# Substitutions in a nanobody against a DUF4326 domain-containing protein

The target is a DUF4326 domain-containing protein from Streptosporangiaceae.

Target sequence: MPHRVKVEGDRFHGRVPEGAEYVGREFPGHRRSPFANPHSLSETGCRVCGGRVHRRSQVIELYLAHLREHPELVERARRELRGKELACWCDPDQECHADALPAVVAGAEP

Starting nanobody, numbered sequentially rather than by an antibody scheme: QVQLQESGGGLVQAGGSLRLSCTTSGFISSNTDMSWFRQAPGEEREFVGAIDLKTGKLYYADSVKGRFTISRDNAKNTFYLQMNSLKTEDTAVYYCAALERDGYDGYFGGFKFYWGQGTQVTVSS

The two are predicted to dock like this:
């Protein structure tokens, strides 16, 4: 069962675990993933939503809507993420946009 | 939109010192790390150091720790990179960058990068 793994190290020295595919935003040494959530969980507000500050559950709901609006991204996820652990910065017990991807990769509709 | 301008680059002998400046204009949220990166010819851009604008915490790459110091002058909207004990390996274009965080603490999801134009530092033996 593919699952989410946390990027190791601090935000400037992050290391993606071997064999995992990074699905987050750009950080030193790692380009933004095409599977990154365009909606941000930020105290300064989500730029895509005109500066609105979201709760974590709202940002994840917006990611699901993003996937529904972009069937080409869903098809890309099914090709590229199959059999991969998914790396992001969220702690294992936090909800994350990456948690939506395994079911979609297995064929579920977002 | 934040704008960044570096200055202070030049030619210096190994063992010498140089101070780079980064003057900022426009809005910068406290949810930002002000950072320095460098890029030698044919190499990837490398993290040098940062200051967390919210907490004042300093971060450095292992290769420069103890030799380089980041500081700020809020009155001048200026960030500094003091480089001491310079080595030929420090030769690179140095970039000031504003790295806007997506959340804070356990909610970090990456950065949005805003880059300066770069300033050349050349360390001769």
């Amino acid at each position: 069962m593919p699952h989410r793994v946390k990027v190791e190290g601090d935000r400037f020295h992050g290391r993606v675990p071997e064999g995992a595919e990074y699905v987050g935003r750009e950080f030193p040494g790692h380009r933004r993933s095409p599977f990154a959530n365009p909606h941000s969980l930020s105290e300064t507000g989500c730029r895509v939503c005109g500066g609105r500050v979201h709760r974590r559950s709202q940002v994840i709901e917006l990611y699901l809507a993003h996937l529904r609006e972009h069937p080409e991204l869903v098809e890309r996820a099914r090709r590229e993420l199959r059999g991969k652990e998914l790396a992001c910065w969220c702690d294992p017990d936090q909800e994350c946009h990456a948690d939506a991807l395994p079911a979609v990769v297995a064929g579920a509709e977002p | 939109q934040v704008q960044l301008q570096e200055s202070g680059g030049g030619l210096v002998q190994a063992g010498g010192s140089l101070r780079l400046s980064c003057t900022t204009s426009g809005f910068i949220s406290s949810n930002t790390d002000m950072s320095w990166f460098r890029q030698a010819p044919g190499e990837e851009r490398e993290f040098v150091g940062a200051i967390d604008l919210k907490t004042g915490k300093l971060y450095y790459a292992d290769s420069v720790k103890g030799r380089f110091t980041i500081s700020r002058d809020n009155a001048k909207n200026t960030f500094y990179l003091q480089m001491n004990s310079l080595k030929t390996e420090d030769t690179a274009v140095y970039y000031c960058a504003a790295l806007e965080r997506d959340g804070y603490d356990g909610y970090f999801g990456g950065f949005k990068f805003y880059w300066g134009q770069g300033t050349q530092v050349t360390v001769s033996s």

All structures and binding changes here come from computational prediction, not from laboratory measurement.

1. F113I, in CDR3, is a better predicted binder than the starting design. Isoleucine lies against target E26 and F27 as phenylalanine did, so the ring appears dispensable. Elsewhere, binder Y104 gains a hydrogen bond to the target H54 backbone while binder Y59 loses one to target R11, leaving no clear cause for the gain. This mutant becomes the parent, the design on which further substitutions are made.

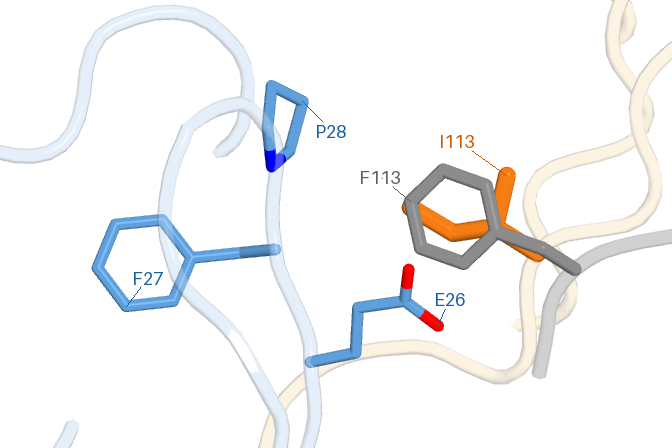
F113I beside target E26, F27 and P28, with the old side chain gray, the new one orange and target residues blue. These views use one predicted model apiece and draw its polar contacts as dashes; the text goes by what most predictions agree on, which may be fewer bonds.

2. R101K+F108W, both in CDR3, is predicted to bind much more weakly than the parent. Lysine keeps a positive charge near target R11 but loses arginine's packing against it. Residue 108 leaves target R11 and W89 for a pocket that includes L41, V59 and C90, while binder Y107 loses contact with target L41. Neither substitution can be blamed alone.

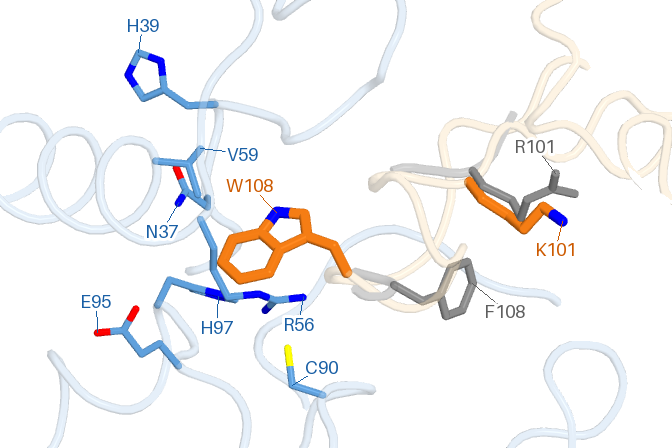
R101K+F108W, with target N37, R56, V59, C90 and H97.

3. With F108D+F111G in CDR3, the modelled interface deteriorates sharply. D108 trades aromatic packing for a salt bridge to target R25. G111 gives up contacts with target R11, F27 and P28 and a backbone hydrogen bond to E26, and the binder shifts. An ion pair is probably poor compensation for removing both rings.

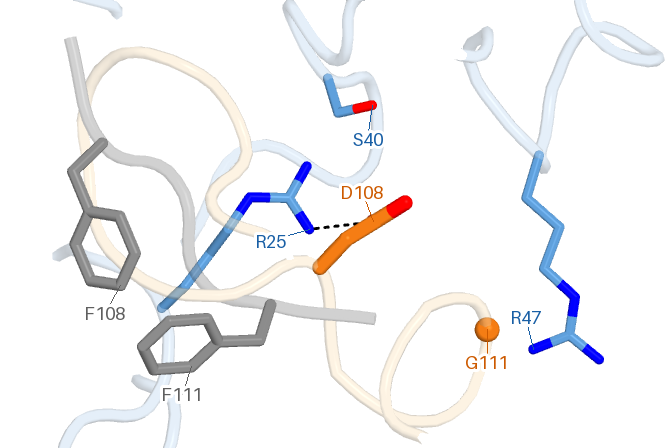
F108D+F111G near target R25, S40 and R47, with the old binder overlaid on the new pose.

4. Y107L, in CDR3, has higher predicted affinity. Tyrosine lay against target L41, R56 and C90, whereas leucine settles against R11 and W89. Binder F108 vacates that surface and enters the pocket formed by target N37, L41, R56, V59 and C90. The neighbors effectively trade places, which may give each a better fit. Y107L joins F113I in the parent.

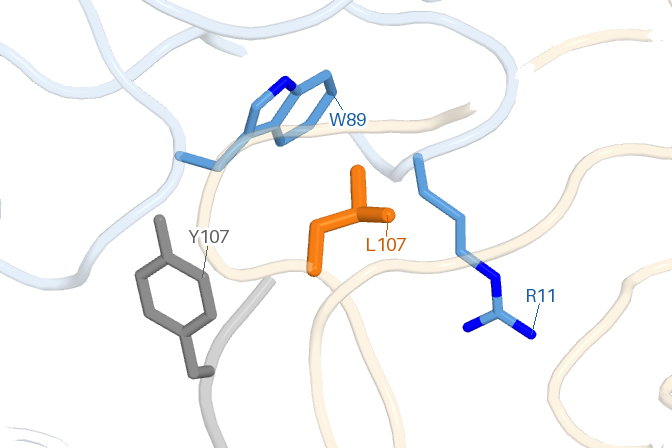
Y107L beside target R11 and W89, with the old binder overlaid on the new pose.

5. D33T, in CDR1, is computed to be strongly unfavorable. Threonine still touches target F12, but offers R11 only a hydrogen bond in place of a salt bridge. The binder also moves, breaking the salt bridge from its K54 to target E43. The negative charge at 33 seems to help anchor the whole arrangement.

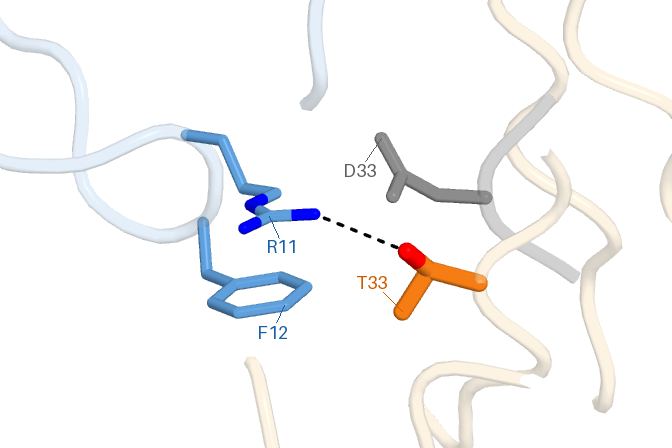
D33T with target R11 and F12.

6. Y59I, in CDR2, leaves predicted affinity about the same and is not kept. Isoleucine preserves the contact with target F12 but cannot make tyrosine's hydrogen bond to R11, suggesting that this bond adds little.

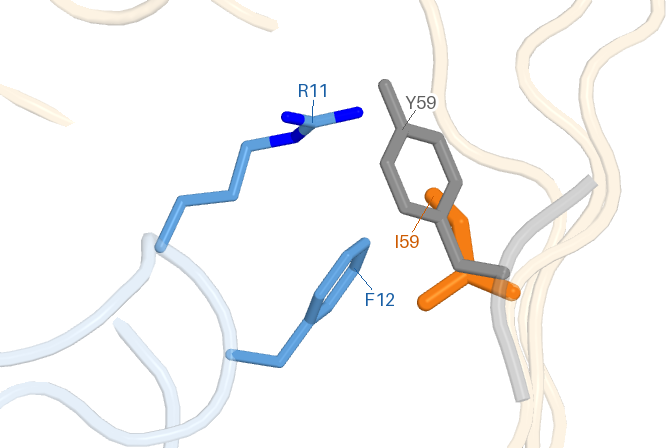
Y59I with target R11 and F12.

7. F108W, now alone and next to L107, is a poorer predicted binder. Tryptophan sits against target R11 and W89, abandoning the pocket that phenylalanine filled. It did enter that pocket in mutant 2, so it is not simply too large, although it may fit less comfortably in this loop.

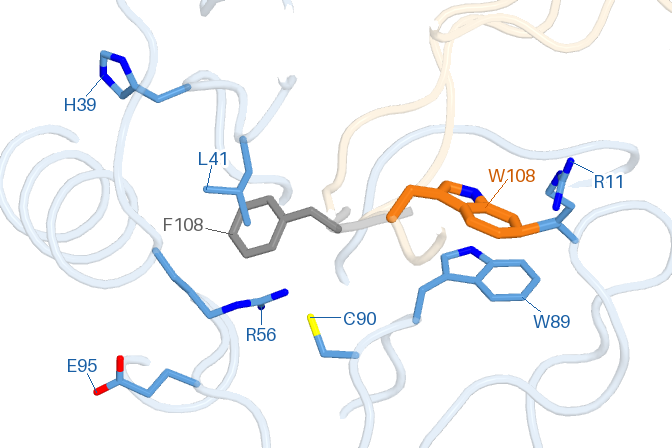
F108W among target R11, L41, R56, W89 and C90.

8. Predicted affinity is far lower for F108T. Where phenylalanine nestled among target N37, L41, R56, V59 and C90, threonine only grazes R25, L41, R56 and C90. A short, polar side chain probably leaves too much of the pocket empty.

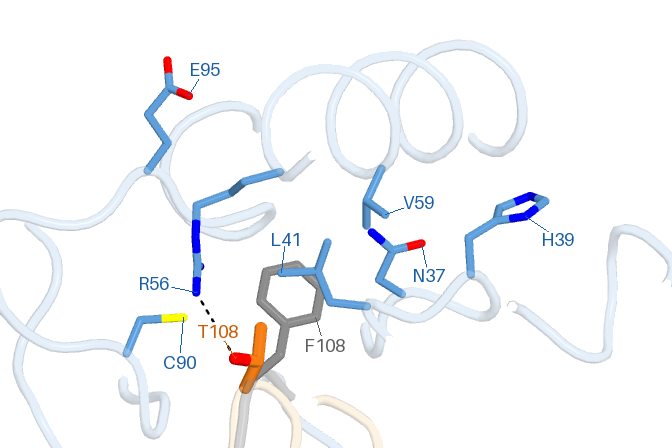
F108T among target N37, L41, R56, V59 and C90.

9. F108Y+K112D, both in CDR3, is predicted to bind more tightly. Y108 keeps a ring in the pocket and adds hydrogen bonds to target N37 and the H97 backbone. At 112, a lysine that only brushed target E26 becomes an aspartate forming salt bridges with R25, R32 and R47. Both changes look complementary, but their contributions cannot be separated. Both pass into the parent.

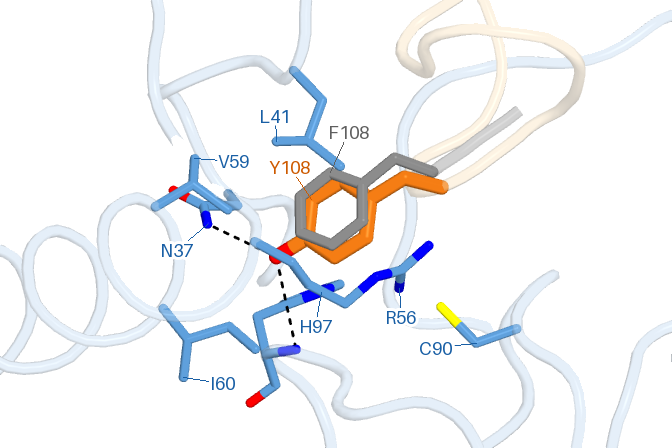
F108Y among target N37, L41, V59, C90 and H97.

10. Y104F, in CDR3, is computed to be roughly neutral, and the parent stays. The ring still rests against target L41, S42 and E43, but the V53 contact and the hydrogen bond to the H54 backbone disappear. The hydroxyl apparently matters little.

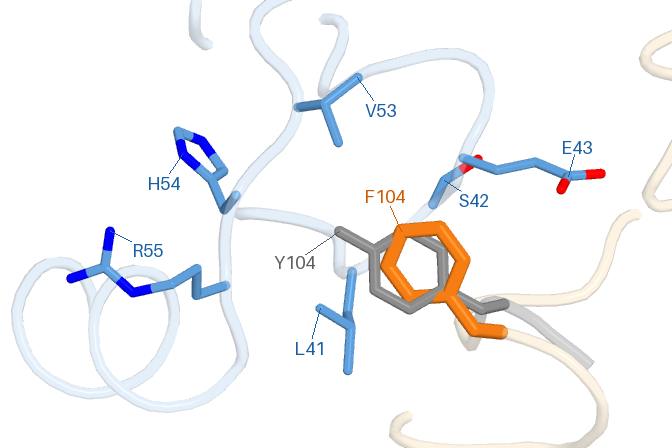
Y104F beside target L41, S42, E43, V53 and H54.

11. R101D is a much poorer predicted binder. Reversing the charge removes a possible repulsion with target R11, yet aspartate finds no stable partner. Arginine's packing against R11 is lost, as are hydrogen bonds from binder G103 and Y104 to the target backbone. Arginines can stack despite their like charges, and this one may also support the loop's shape.

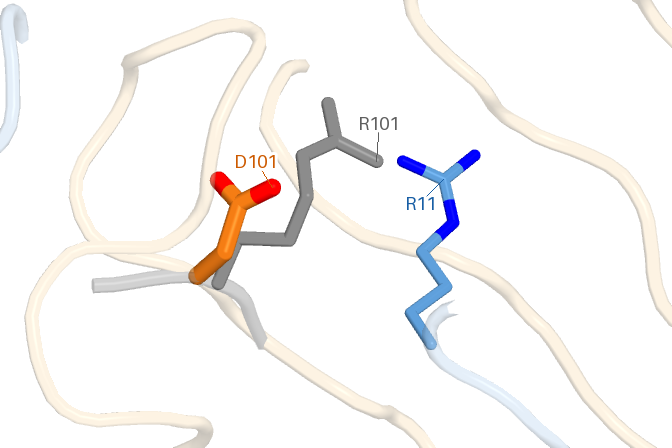
R101D with target R11.

12. G109Y, in CDR3, makes the modelled interface deteriorate badly. The backbone hydrogen bond to target R25 survives, and the new ring reaches N37, V59, C90, C96 and H97. In the parent, however, binder Y108 already uses that pocket. Competition for it may distort the loop, consistent with binder G103 losing its hydrogen bond to target L41.

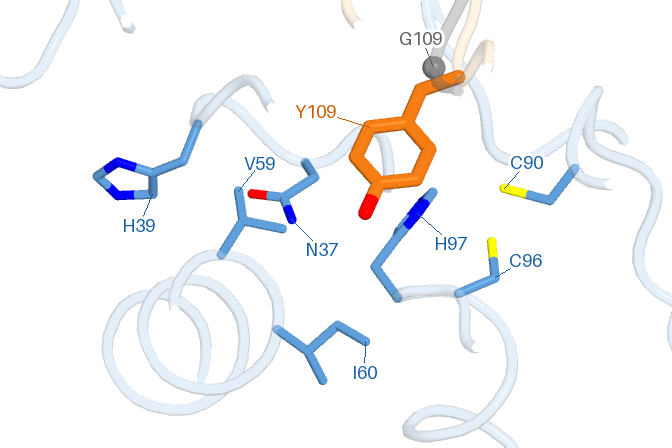
G109Y among target N37, V59, C90, C96 and H97.

13. D102L, in CDR3, is predicted to bind more weakly. Leucine still contacts target R25 and S40 and bonds to L41 through its backbone, but the salt bridge with R25 is gone. Nonpolar contact seems an inadequate replacement for a carboxylate beside this arginine.

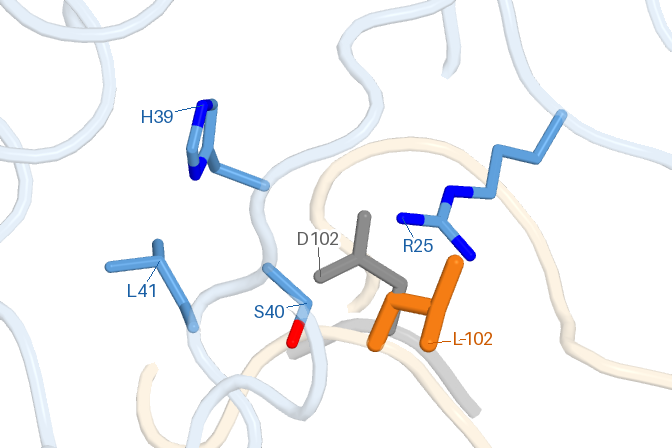
D102L beside target R25, S40 and L41.

14. Y108I is computed to be unfavorable. Isoleucine touches target L41, R56 and C90 and makes a backbone hydrogen bond with W89, but loses the V59 and C96 contacts and the hydrogen bonds to N37 and H97. Hydrophobicity alone apparently cannot match tyrosine's reach and polar tip.

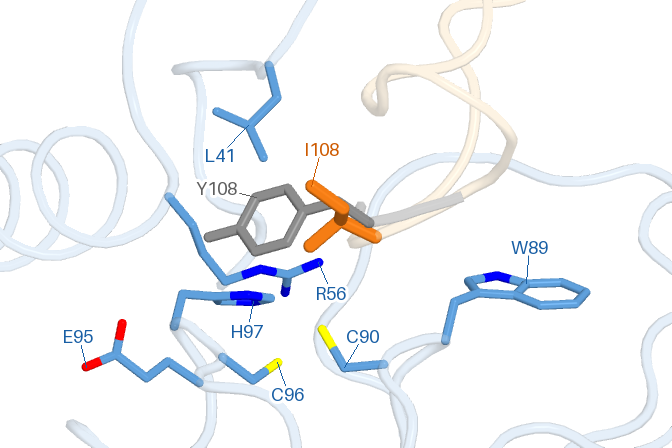
Y108I among target L41, R56, W89, C90 and H97.

15. Predicted affinity is lower with G103R, in CDR3. Arginine retains the backbone hydrogen bond to target L41 and adds contacts with E43, V53 and H54. Meanwhile, binder K54 loses its salt bridge to target E43, and binder D102 its packing against target R25. The long side chain may disrupt more than it contributes.

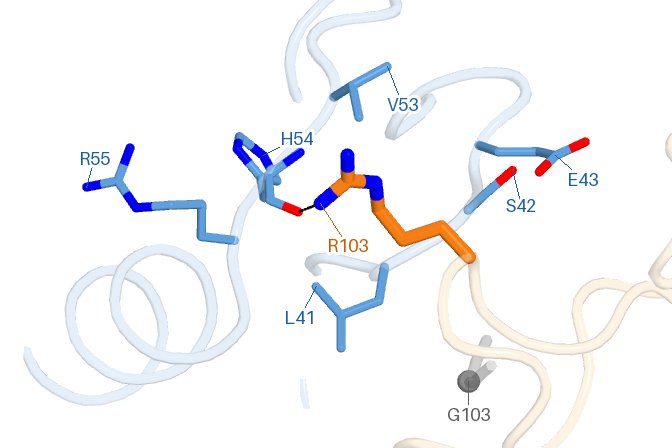
G103R near target L41, E43, V53 and H54, with the old binder overlaid on the new pose.

16. I113T is a poorer predicted binder. Threonine adds a hydrogen bond to target E26 but loses isoleucine's contacts with F27 and P28. Both residues are beta-branched, so the cost probably comes from the smaller nonpolar surface.

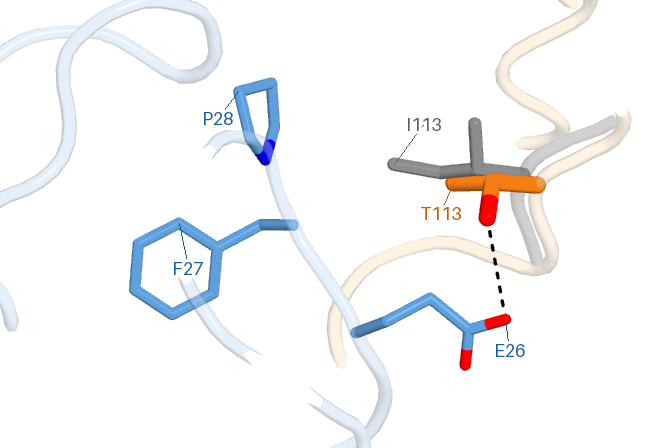
I113T beside target E26, F27 and P28.

17. F111Y leaves predicted binding essentially unchanged and is not carried forward. The ring keeps its contacts with target R11, F27 and P28, and the backbone still bonds to E26. A new hydrogen bond to R11 brings no evident benefit, perhaps because it only replaces bonds to water.

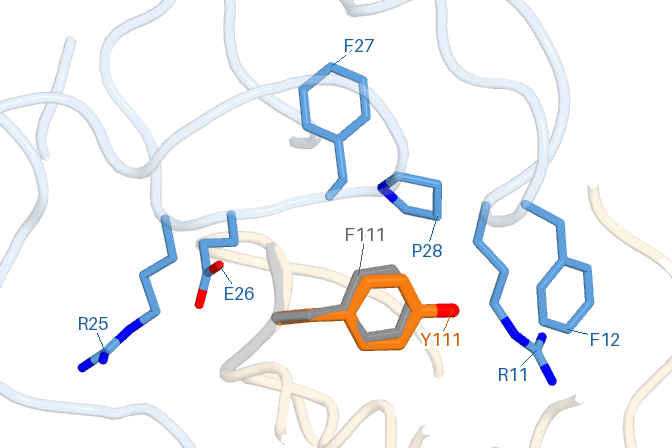
F111Y with target R11, E26, F27 and P28.

18. L99E, in CDR3, is predicted to bind far more weakly. Leucine fits against target F12 and P28, which glutamate hardly reaches, and binder F111 also loses contact with target P28. A charge beside this nonpolar patch is likely costly to desolvate.

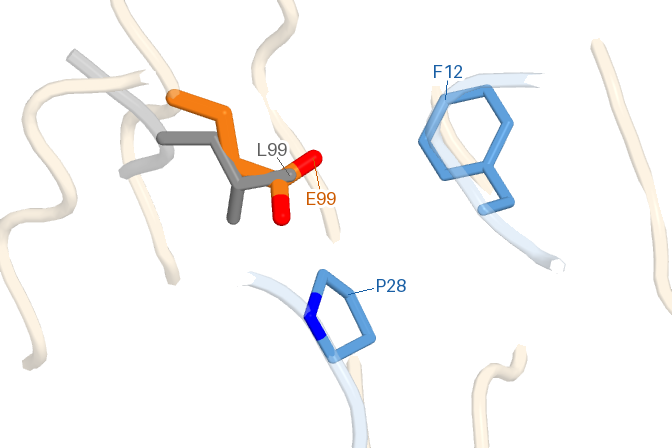
L99E with target F12 and P28.

19. L107Y, restoring the original residue, lowers predicted affinity. Tyrosine now occupies leucine's site against target R11 and W89, while binder I113 loses its backbone hydrogen bond to target E26. The local contacts do not explain the difference, but the preference for leucine agrees with mutant 4.

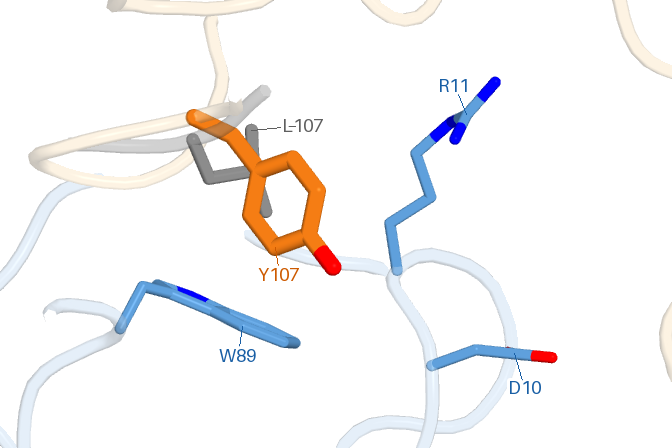
L107Y beside target D10, R11 and W89.

The best design overall is mutant 9, carrying Y107L+F108Y+K112D+F113I. It is a far better predicted binder than the starting nanobody, and its interface is modelled with confidence.

Final sequence: QVQLQESGGGLVQAGGSLRLSCTTSGFISSNTDMSWFRQAPGEEREFVGAIDLKTGKLYYADSVKGRFTISRDNAKNTFYLQMNSLKTEDTAVYYCAALERDGYDGLYGGFDIYWGQGTQVTVSS

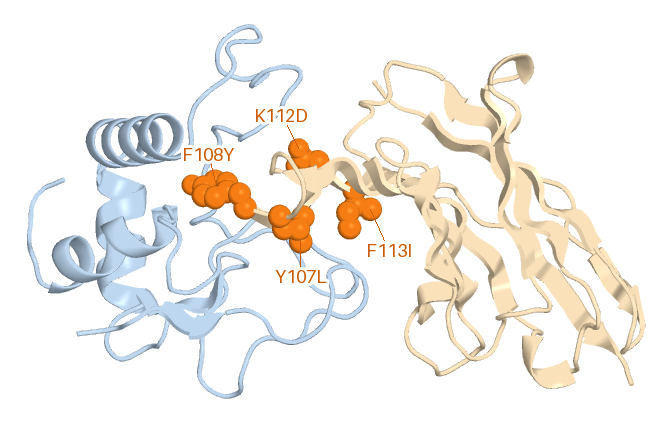
The final complex, with the target pale blue, the binder pale orange and the side chains of Y107L+F108Y+K112D+F113I as orange spheres.

Against this target, the predictions favor an interface carried mainly by CDR3. Binder position 108 does best with tyrosine or phenylalanine in the pocket around target L41, V59 and C90, alongside leucine at 107 against target R11 and W89. The target's F12, F27 and P28 surface favors nonpolar partners: leucine at 99, an aromatic ring at 111 and isoleucine at 113, supported by framework F37 and F47.

The models also favor acidic residues facing the target's arginines. Binder D33 with target R11 and binder D102 with target R25 are each backed by a single substitution. Binder D112 looks well matched to target R25, R32 and R47, although it was only introduced together with F108Y. Binder R101 is an exception worth keeping despite its like-charged neighbor.

The predictions argue against small residues or tryptophan at 108, polar replacements at 99 or 113, and bulky side chains at G103 or G109, where the binder's backbone bonds directly to the target's. Side-chain hydrogen bonds at binder positions 59, 104 and 111 make little computed difference as long as the main packing remains.